# Tracing nanobody mutations along the C-terminal face of ThiS

A phenylalanine sits just ahead of the glycine-rich tail of ThiS, a sulfur carrier protein from Bacillota. The surface around it was the target for a 118-residue nanobody. All structures and binding outcomes here were computed, and none was measured.

Target sequence: MTLNGVEKEVPGKISLLELLQQEGFQTERIAVEKNGEIIPKAAYEATWISETDKLEVVSFVGGG

Starting nanobody: QVKLEESGGGLVQAGGSLRLSCAASGRTSEIELVGWFRQTPGKERELVAAIMMEDGATHYADSVKGRFTISRDNAKSTVYLQMNSLKPEDTAVYYCAAVLEGDPRSYWGPGTQVTVSS

Co-folded model of the target and the binder:
């Protein structure tokens, strides 16, 4: 699978939430795109990641 | 339910500008973020810009930084994408999408065509 353009190995069965936590993302200020679909925070735990997935995780800036 | 409708697309010459609008109706007070995506035939959709509705924090794709500006009008439940210095490679169908607090679904508009001629 790729995360922000970097190839990563996916051990067994992993949820998007677990992957984000392992990679150290702060989930309150990010957006996640999986294979061209935006994944809501409420779906992170139920979304499973496979070896063929392309993930883009972006951070928001500014605001207050 | 949230319904999204894009407007403002069209044909414009390179170097020109367009302003897209994404009007939301329904459970609009629960919208956490709105994003603009674009898709050309044969390619995956790509995120162009996004805004968090509570505090106005933004994200831009590298290909549009400095040319596109996302903004919000919470009173009208509307998000805008100001597209300046348009290039032919910006030609695509533009979609707005919303994510609501606590909802595992994302909501999408039907899309609006933007065509940039040289």
């Amino acid at each position: 699978m790729t995360l922000n353009g970097v190839e990563k190995e996916v051990p067994g069965k992993i949820s998007l939430l677990e992957l984000l936590q392992q990679e150290g993302f702060q989930t309150e200020r990010i957006a996640v795109e999986k294979n061209g679909e935006i994944i809501p925070k409420a779906a992170y735990e139920a979304t499973w990641i496979s070896e063929t997935d392309k993930l883009e995780v972006v951070s928001f800036v500014g605001g207050g | 339910q949230v319904k999204l409708e894009e407007s403002g697309g069209g044909l414009v010459q390179a170097g020109g500008s367009l302003r897209l609008s994404c009007a939301a109706s329904g459970r609009t007070s629960e919208i956490e973020l709105v994003g603009w995506f674009r898709q050309t035939p044969g390619k995956e959709r790509e995120l162009v810009a996004a805004i968090m509705m509570e505090d106005g924090a933004t994200h831009y794709a590298d290909s549009v930084k400095g040319r596109f500006t996302i903004s919000r009008d919470n009173a009208k439940s509307t998000v805008y994408l100001q597209m300046n210095s348009l290039k032919p490679e910006d030609t695509a169908v533009y979609y707005c999408a919303a994510v609501l607090e606590g909802d595992p679904r994302s909501y999408w508009g039907p899309g609006t065509q933007v065509t940039v001629s040289s």

Numbering is sequential along each chain, not by an antibody scheme. Residues belong to the nanobody unless marked as the target's.

At the start, Leu33, Ala50, Met52 and His59 surrounded target Phe60, while framework Phe37 and Trp108 lay against target Ile38. Each step was made on the working design, the best so far, and compared with it.

## Step 1: A57S/V99L/P104E

Ala57 in CDR2 grazed target Arg29 and Phe60 through Gly63. In CDR3, Val99 rested on target Ile38 and Pro40, and Pro104 on target Ala42 and Ala43. Computed binding went down, and the mutations were dropped. The new side chains kept the same partners, but Glu32 lost its packing on target Lys41, and Asp55 its packing on target Gly63. A glutamate facing alanines may have been a poor match.

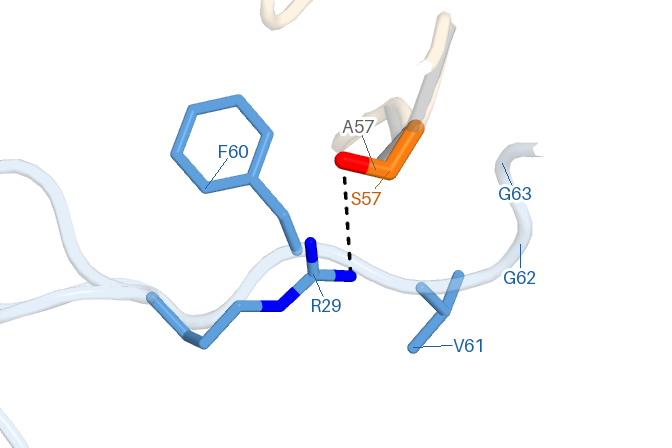
A57S near target Arg29 and Phe60 through Gly63, with the old side chain gray, the new one orange and target residues blue. Each close-up shows one of several predicted models, with close polar atoms joined by dashes; the description keeps to bonds found in a majority of the models.

## Step 2: G56E

Gly56 in CDR2 only brushed target Gly63. Predicted affinity increased, and this became the working design. Glu56 made the same faint contact, and Glu32 stopped packing against target Lys41, so the contacts did not explain the gain.

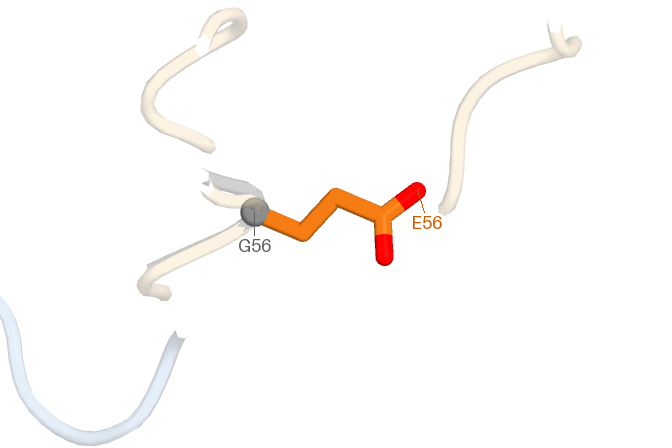
G56E, with no target residue close enough to be drawn.

## Step 3: M52W/G102K

Met52 in CDR2 lay against target Phe60, and Gly102 in CDR3 skimmed target Ala42. The pair ranked lower and was discarded. Trp52 reached target Arg29 as well as Phe60, and His59 gained a hydrogen bond to the backbone of target Ser59. The indole may have been too bulky, or Lys102 unwelcome near target Lys41.

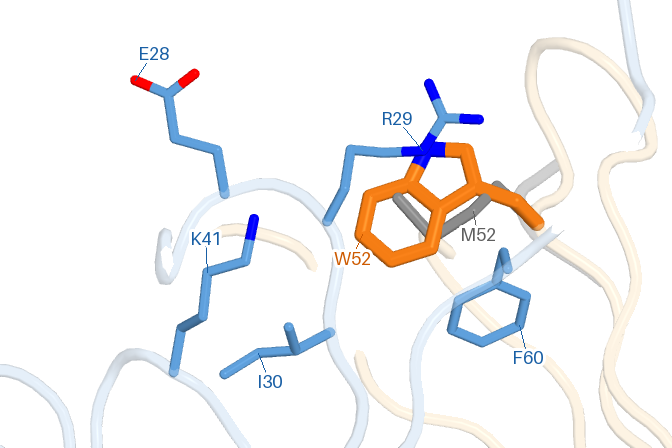
M52W among target Glu28, Arg29, Ile30, Lys41 and Phe60.

## Step 4: D103F/P104V

Asp103 lightly touched target Pro40 and Ala42, while Pro104 covered target Ala42 and Ala43. The change was predicted to diminish binding and was not kept. Phe103 remained peripheral, Val104 held only target Ala43, and Trp108 left target Ile38. The added hydrophobic surface apparently found little to cover.

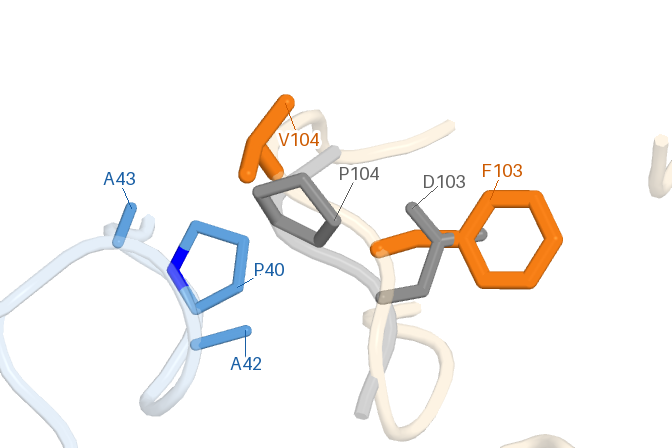
D103F/P104V beside target Pro40, Ala42 and Ala43.

## Step 5: D55H

Asp55 in CDR2 formed a salt bridge with target Arg29, lay along target Gly63 and Gly64, and shared a backbone hydrogen bond with the latter. Histidine was predicted to destabilize the complex, so aspartate stayed. The backbone bond survived, but the salt bridge and tail packing did not. This single mutation suggested that a carboxylate facing the arginine mattered.

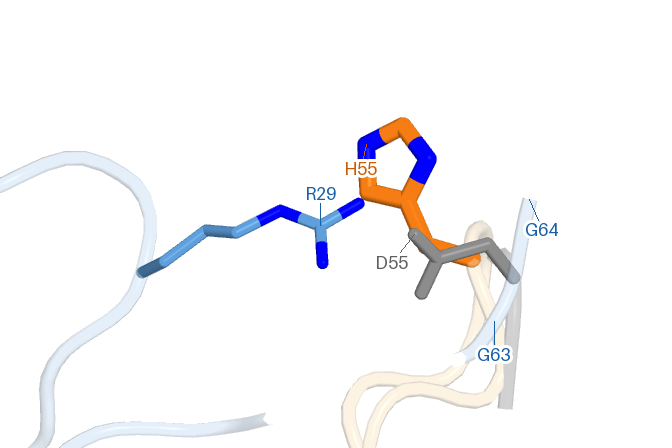
D55H near target Arg29, Gly63 and Gly64.

## Step 6: L33F/E54R/E56D

Leu33 in CDR1 contacted target Phe60. In CDR2, Glu54 had no lasting partner and Glu56 grazed target Gly63. Computed binding went up, and all three mutations were carried forward.

Phe33 spanned target Ala31, Ile38 and Phe60, and Ala57 settled against Phe60 too, although Glu32 lost its salt bridge to target Lys41. Arg54 and Asp56 gained no contacts. An aromatic ring filling more of the nonpolar patch was the likeliest reason, but it was not tested alone.

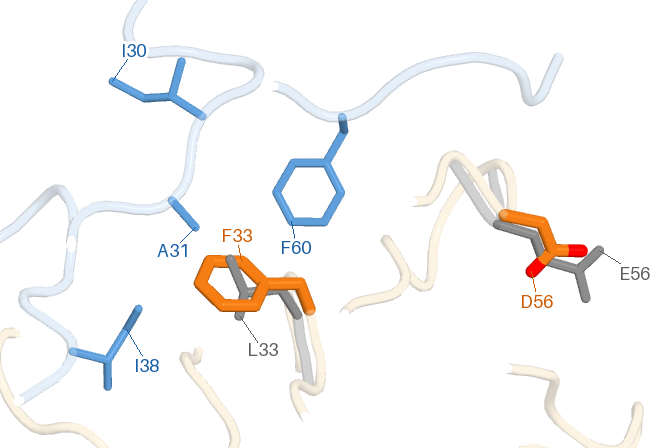
L33F and E56D, shown with target Ile30, Ala31, Ile38 and Phe60.

## Step 7: M52R/D55Y/P104W

Met52 touched target Phe60, Asp55 held target Arg29 and Gly64, and Pro104 sat on target Ala42 and Ala43. Predicted affinity decreased sharply, and the variant was rejected. It could not be placed reliably on the target, leaving its contacts unknown. Losing the carboxylate while putting a positive charge near target Arg29 may have contributed.

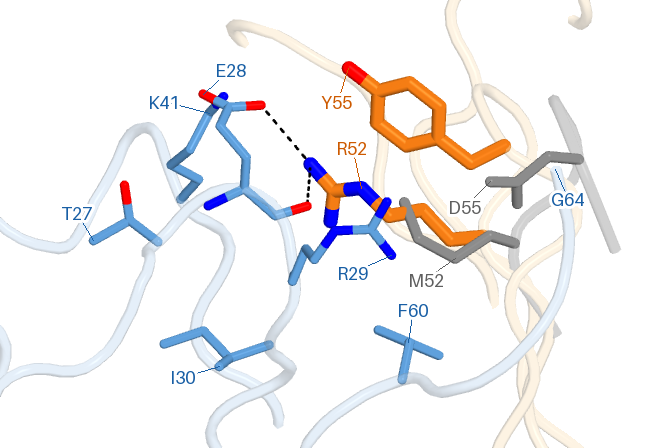
M52R/D55Y near target Glu28, Arg29, Phe60 and Gly64.

## Step 8: T28L

Thr28 in CDR1 had no consistent contact with the target. Computed binding was essentially unchanged, and threonine was retained. Leu28 found no partner either, as expected for a position outside the interface.

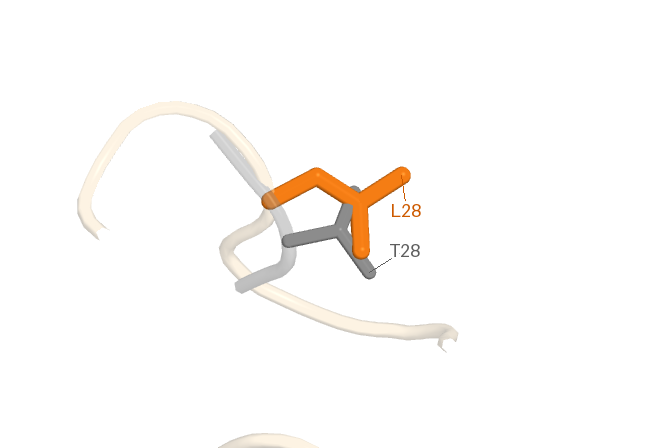
T28L, with no target residue within drawing range.

## Step 9: M52V/P104I/S106I

Met52 rested on target Phe60 and Pro104 on target Ala42 and Ala43, while Ser106 in CDR3 brushed target Ile38 and Pro40. The variant ranked much lower and was set aside. Val52 and Ile104 kept those partners and Ile106 packed against both of its neighbors, but Phe33 lost target Ile38. The contacts hardly explained so large a drop, though three stiff, beta-branched side chains may have fitted poorly.

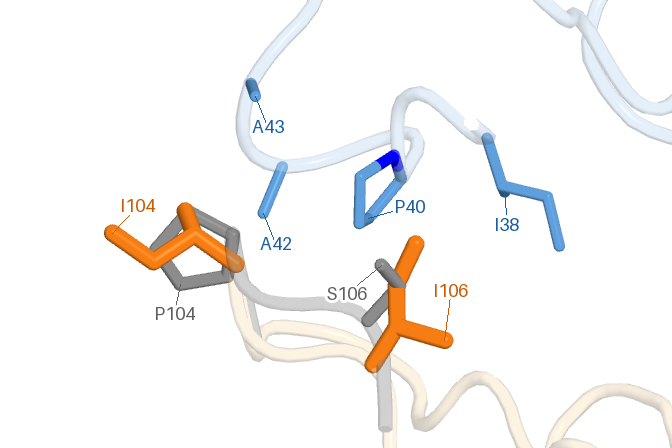
P104I and S106I against target Ile38, Pro40, Ala42 and Ala43.

## Step 10: V99R/R105H

Val99 covered target Ile38 and Pro40, and Arg105 in CDR3 just reached Pro40. The pair was predicted to destabilize the complex severely and was dropped. No dependable binding arrangement emerged. A long, charged arginine plausibly could not occupy the valine's small nonpolar space, although R105H may have shared the blame.

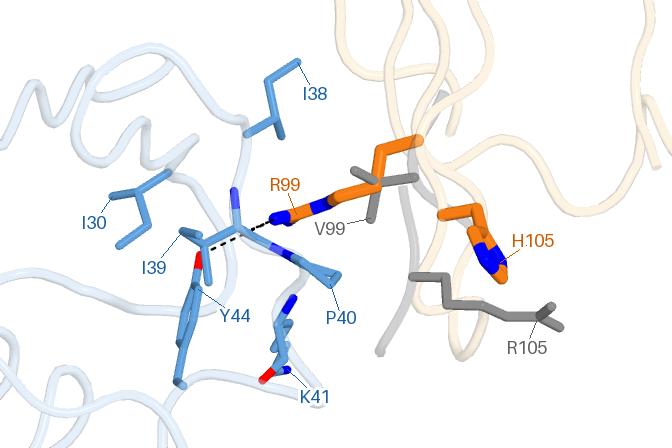
V99R/R105H near target Ile38, Pro40, Lys41 and Tyr44.

## Step 11: R105T/S106D

Arg105 grazed target Pro40, and Ser106 grazed both Ile38 and Pro40 of the target. Computed binding went down steeply, leaving the working design unchanged. Thr105 stayed marginal, while Asp106 pressed against target Ile38. Burying a carboxylate on that hydrocarbon, next to target Glu37, was probably costly.

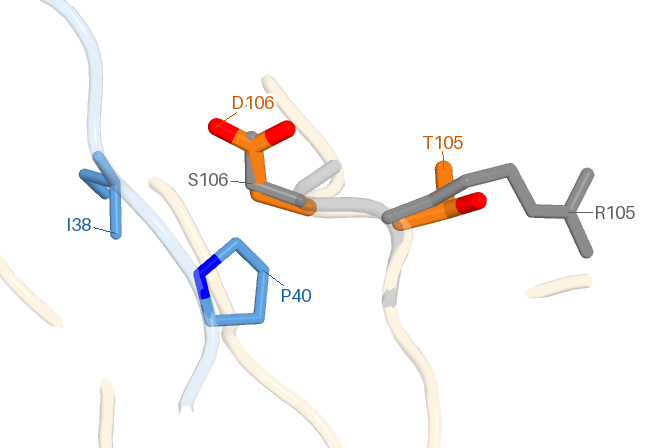
R105T/S106D beside target Ile38 and Pro40.

## Step 12: I31L/P104L

Ile31 in CDR1 had no steady partner, and Pro104 lay over target Ala42 and Ala43. The pair was predicted to boost binding and entered the working design.

Leu104 covered the same alanines, and Leu31 stayed off the target. Framework Glu44 gained a salt bridge to target Lys54, while Phe33 and Val99 lost target Ile38. Leucine may have suited this shallow helical surface, being nonpolar and more adaptable than valine or isoleucine. No substitution at 104 was tested alone, however.

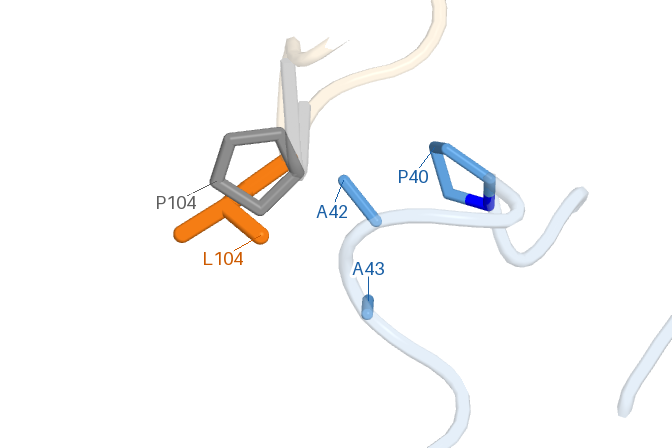
P104L next to target Pro40, Ala42 and Ala43.

## Step 13: E32M/D56E/V99R

Glu32 and Asp56 lightly touched target Lys41 and Gly63, respectively, and Val99 sat on target Pro40. Predicted affinity decreased greatly, and the mutations were discarded. The variant's placement was too uncertain to read contacts from. Since V99R had accompanied the same result in step 10, it was the main suspect.

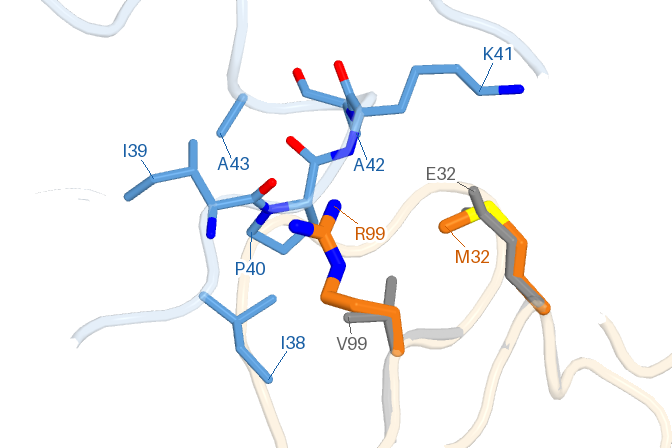
V99R and E32M, laid onto the earlier design's pose, near target Ile38 through Ala43.

## Step 14: M52R/E101Y/L104P

Met52 contacted target Phe60, Glu101 in CDR3 skimmed target Lys41, and Leu104 covered target Ala42 and Ala43. This combination ranked far lower and was not kept. As with M52R in step 7, no trustworthy complex was obtained. Pro104 had been tolerated earlier, so suspicion fell on a positive charge between target Phe60 and Arg29, though Tyr101 was not cleared.

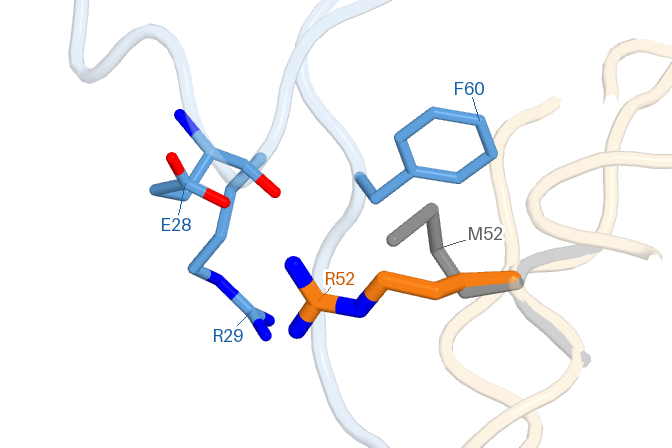
M52R, laid onto the earlier design's pose, near target Glu28, Arg29 and Phe60.

## Step 15: E32S/F33V

Glu32 brushed target Lys41, and Phe33 lay on target Ala31 and Phe60. The pair was predicted to diminish binding strongly and was rejected. Ser32 had no stable contact, and Val33 kept target Phe60 but lost Ala31. Ser106 also lost the packing it had by then acquired on target Ile38. Together with step 6, this suggested that position 33 needed a large side chain to fill the patch.

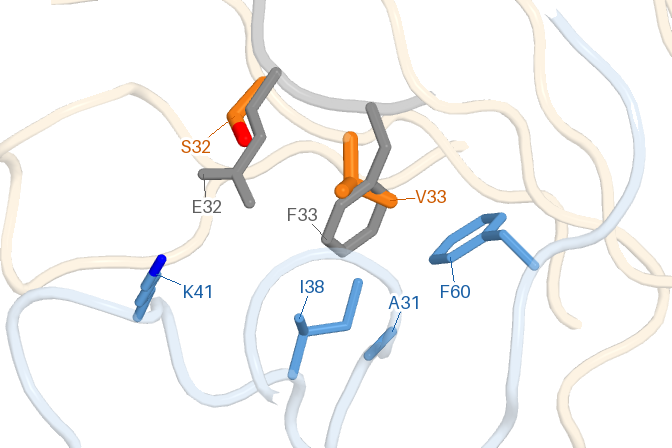
E32S/F33V with target Ala31, Ile38, Lys41 and Phe60.

## Step 16: D55K/D56E/S106R

Asp55 paired with target Arg29 and Gly64, Asp56 grazed target Gly63, and Ser106 rested on target Ile38. Computed binding went down by a wide margin, and the variant was dropped.

Arg106 gained a salt bridge to target Glu37 and a hydrogen bond to the Ile38 backbone, and Glu56 formed a backbone bond with target Gly63. However, Lys55 put a like charge beside target Arg29, and framework Arg45 lost its bond to the backbone of target Gly36. Repulsion probably outweighed the additions, consistent with step 5.

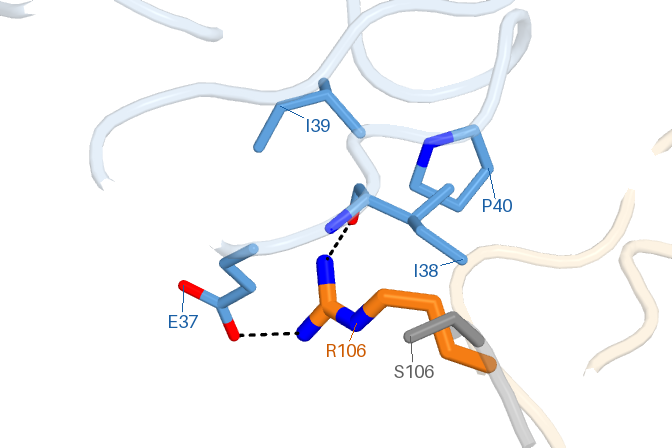
S106R alongside target Glu37, Ile38, Ile39 and Pro40.

## Step 17: H59T

His59 in CDR2 leaned on target Val58. With threonine, predicted affinity decreased, so histidine remained. Thr59 touched target Val58 and Phe60 and hydrogen-bonded to the backbone of target Ser59. The longer contact list did not explain the loss, but the flat imidazole may have covered the strand better.

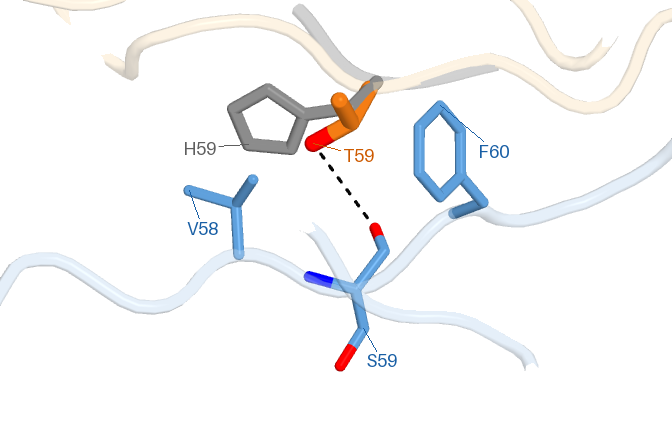
H59T against target Val58, Ser59 and Phe60.

## Step 18: A57I/H59Y

Ala57 sat against target Phe60, and His59 against target Val58. The pair was predicted to destabilize the complex greatly and was discarded. Ile57 spread across target Arg29 and Phe60 through Gly62, and Tyr59 added target Phe60. Meanwhile Phe33 lost that ring, and Asp55 lost both its salt bridge and its backbone bond. The larger side chains seemed to have crowded out established contacts.

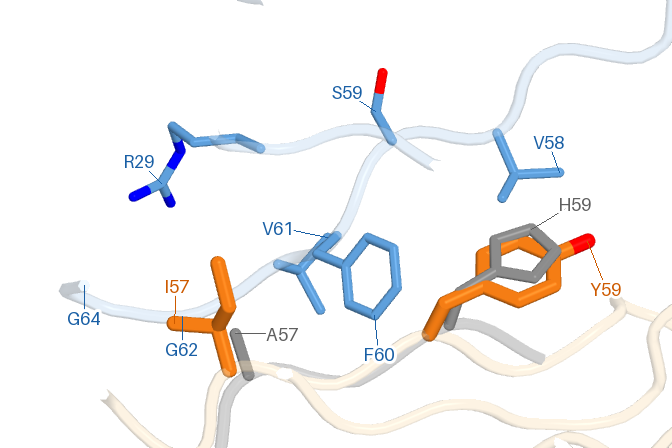
A57I/H59Y near target Arg29, Val58, Phe60, Val61 and Gly62.

## The final design

The best design came from step 12 and carried I31L/L33F/E54R/G56D/P104L relative to the start. It ranked far higher than the starting nanobody, and its interface was predicted with confidence.

Final nanobody: QVKLEESGGGLVQAGGSLRLSCAASGRTSELEFVGWFRQTPGKERELVAAIMMRDDATHYADSVKGRFTISRDNAKSTVYLQMNSLKPEDTAVYYCAAVLEGDLRSYWGPGTQVTVSS

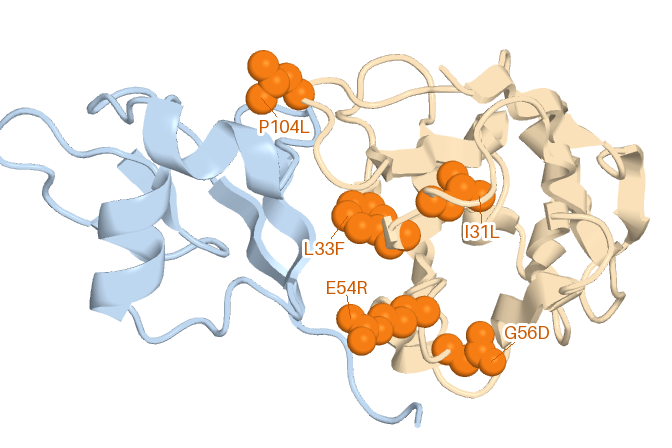
The final complex, with the target pale blue, the nanobody pale orange and side chains that differ from the start as orange spheres.

## What this target wants from a binder

The predictions favored a close-fitting nonpolar cluster around target Phe60: a large aromatic at 33, flexible methionine at 52, and small alanines at 50 and 57. Beside it, His59 and Leu47 covered target Val58.

At the tail, they favored aspartate at 55, pairing with target Arg29. Backbone hydrogen bonds from Asp55 to target Gly64 and Thr58 to target Val61 held the tail in place. An acidic residue at 56 was favored over glycine, for reasons the contacts left open.

On the other side, the favored arrangement put Val99 on target Pro40, Leu104 on target Ala42 and Ala43, and small Ser106 with Phe37 and Trp108 on target Ile38. Framework Glu44 and Arg45 added polar links to target Lys54 and Gly36.

The predictions disfavored variants with positive charge at 52, 55 or 99, a small residue at 33, an acid at 106, extra bulk at 57, or a replacement for His59. Most of those warnings came from combined mutations and remain inferences. Extra contacts alone did not raise predicted affinity, particularly when they came at the cost of the Phe60 cluster or the Arg29 salt bridge on the target.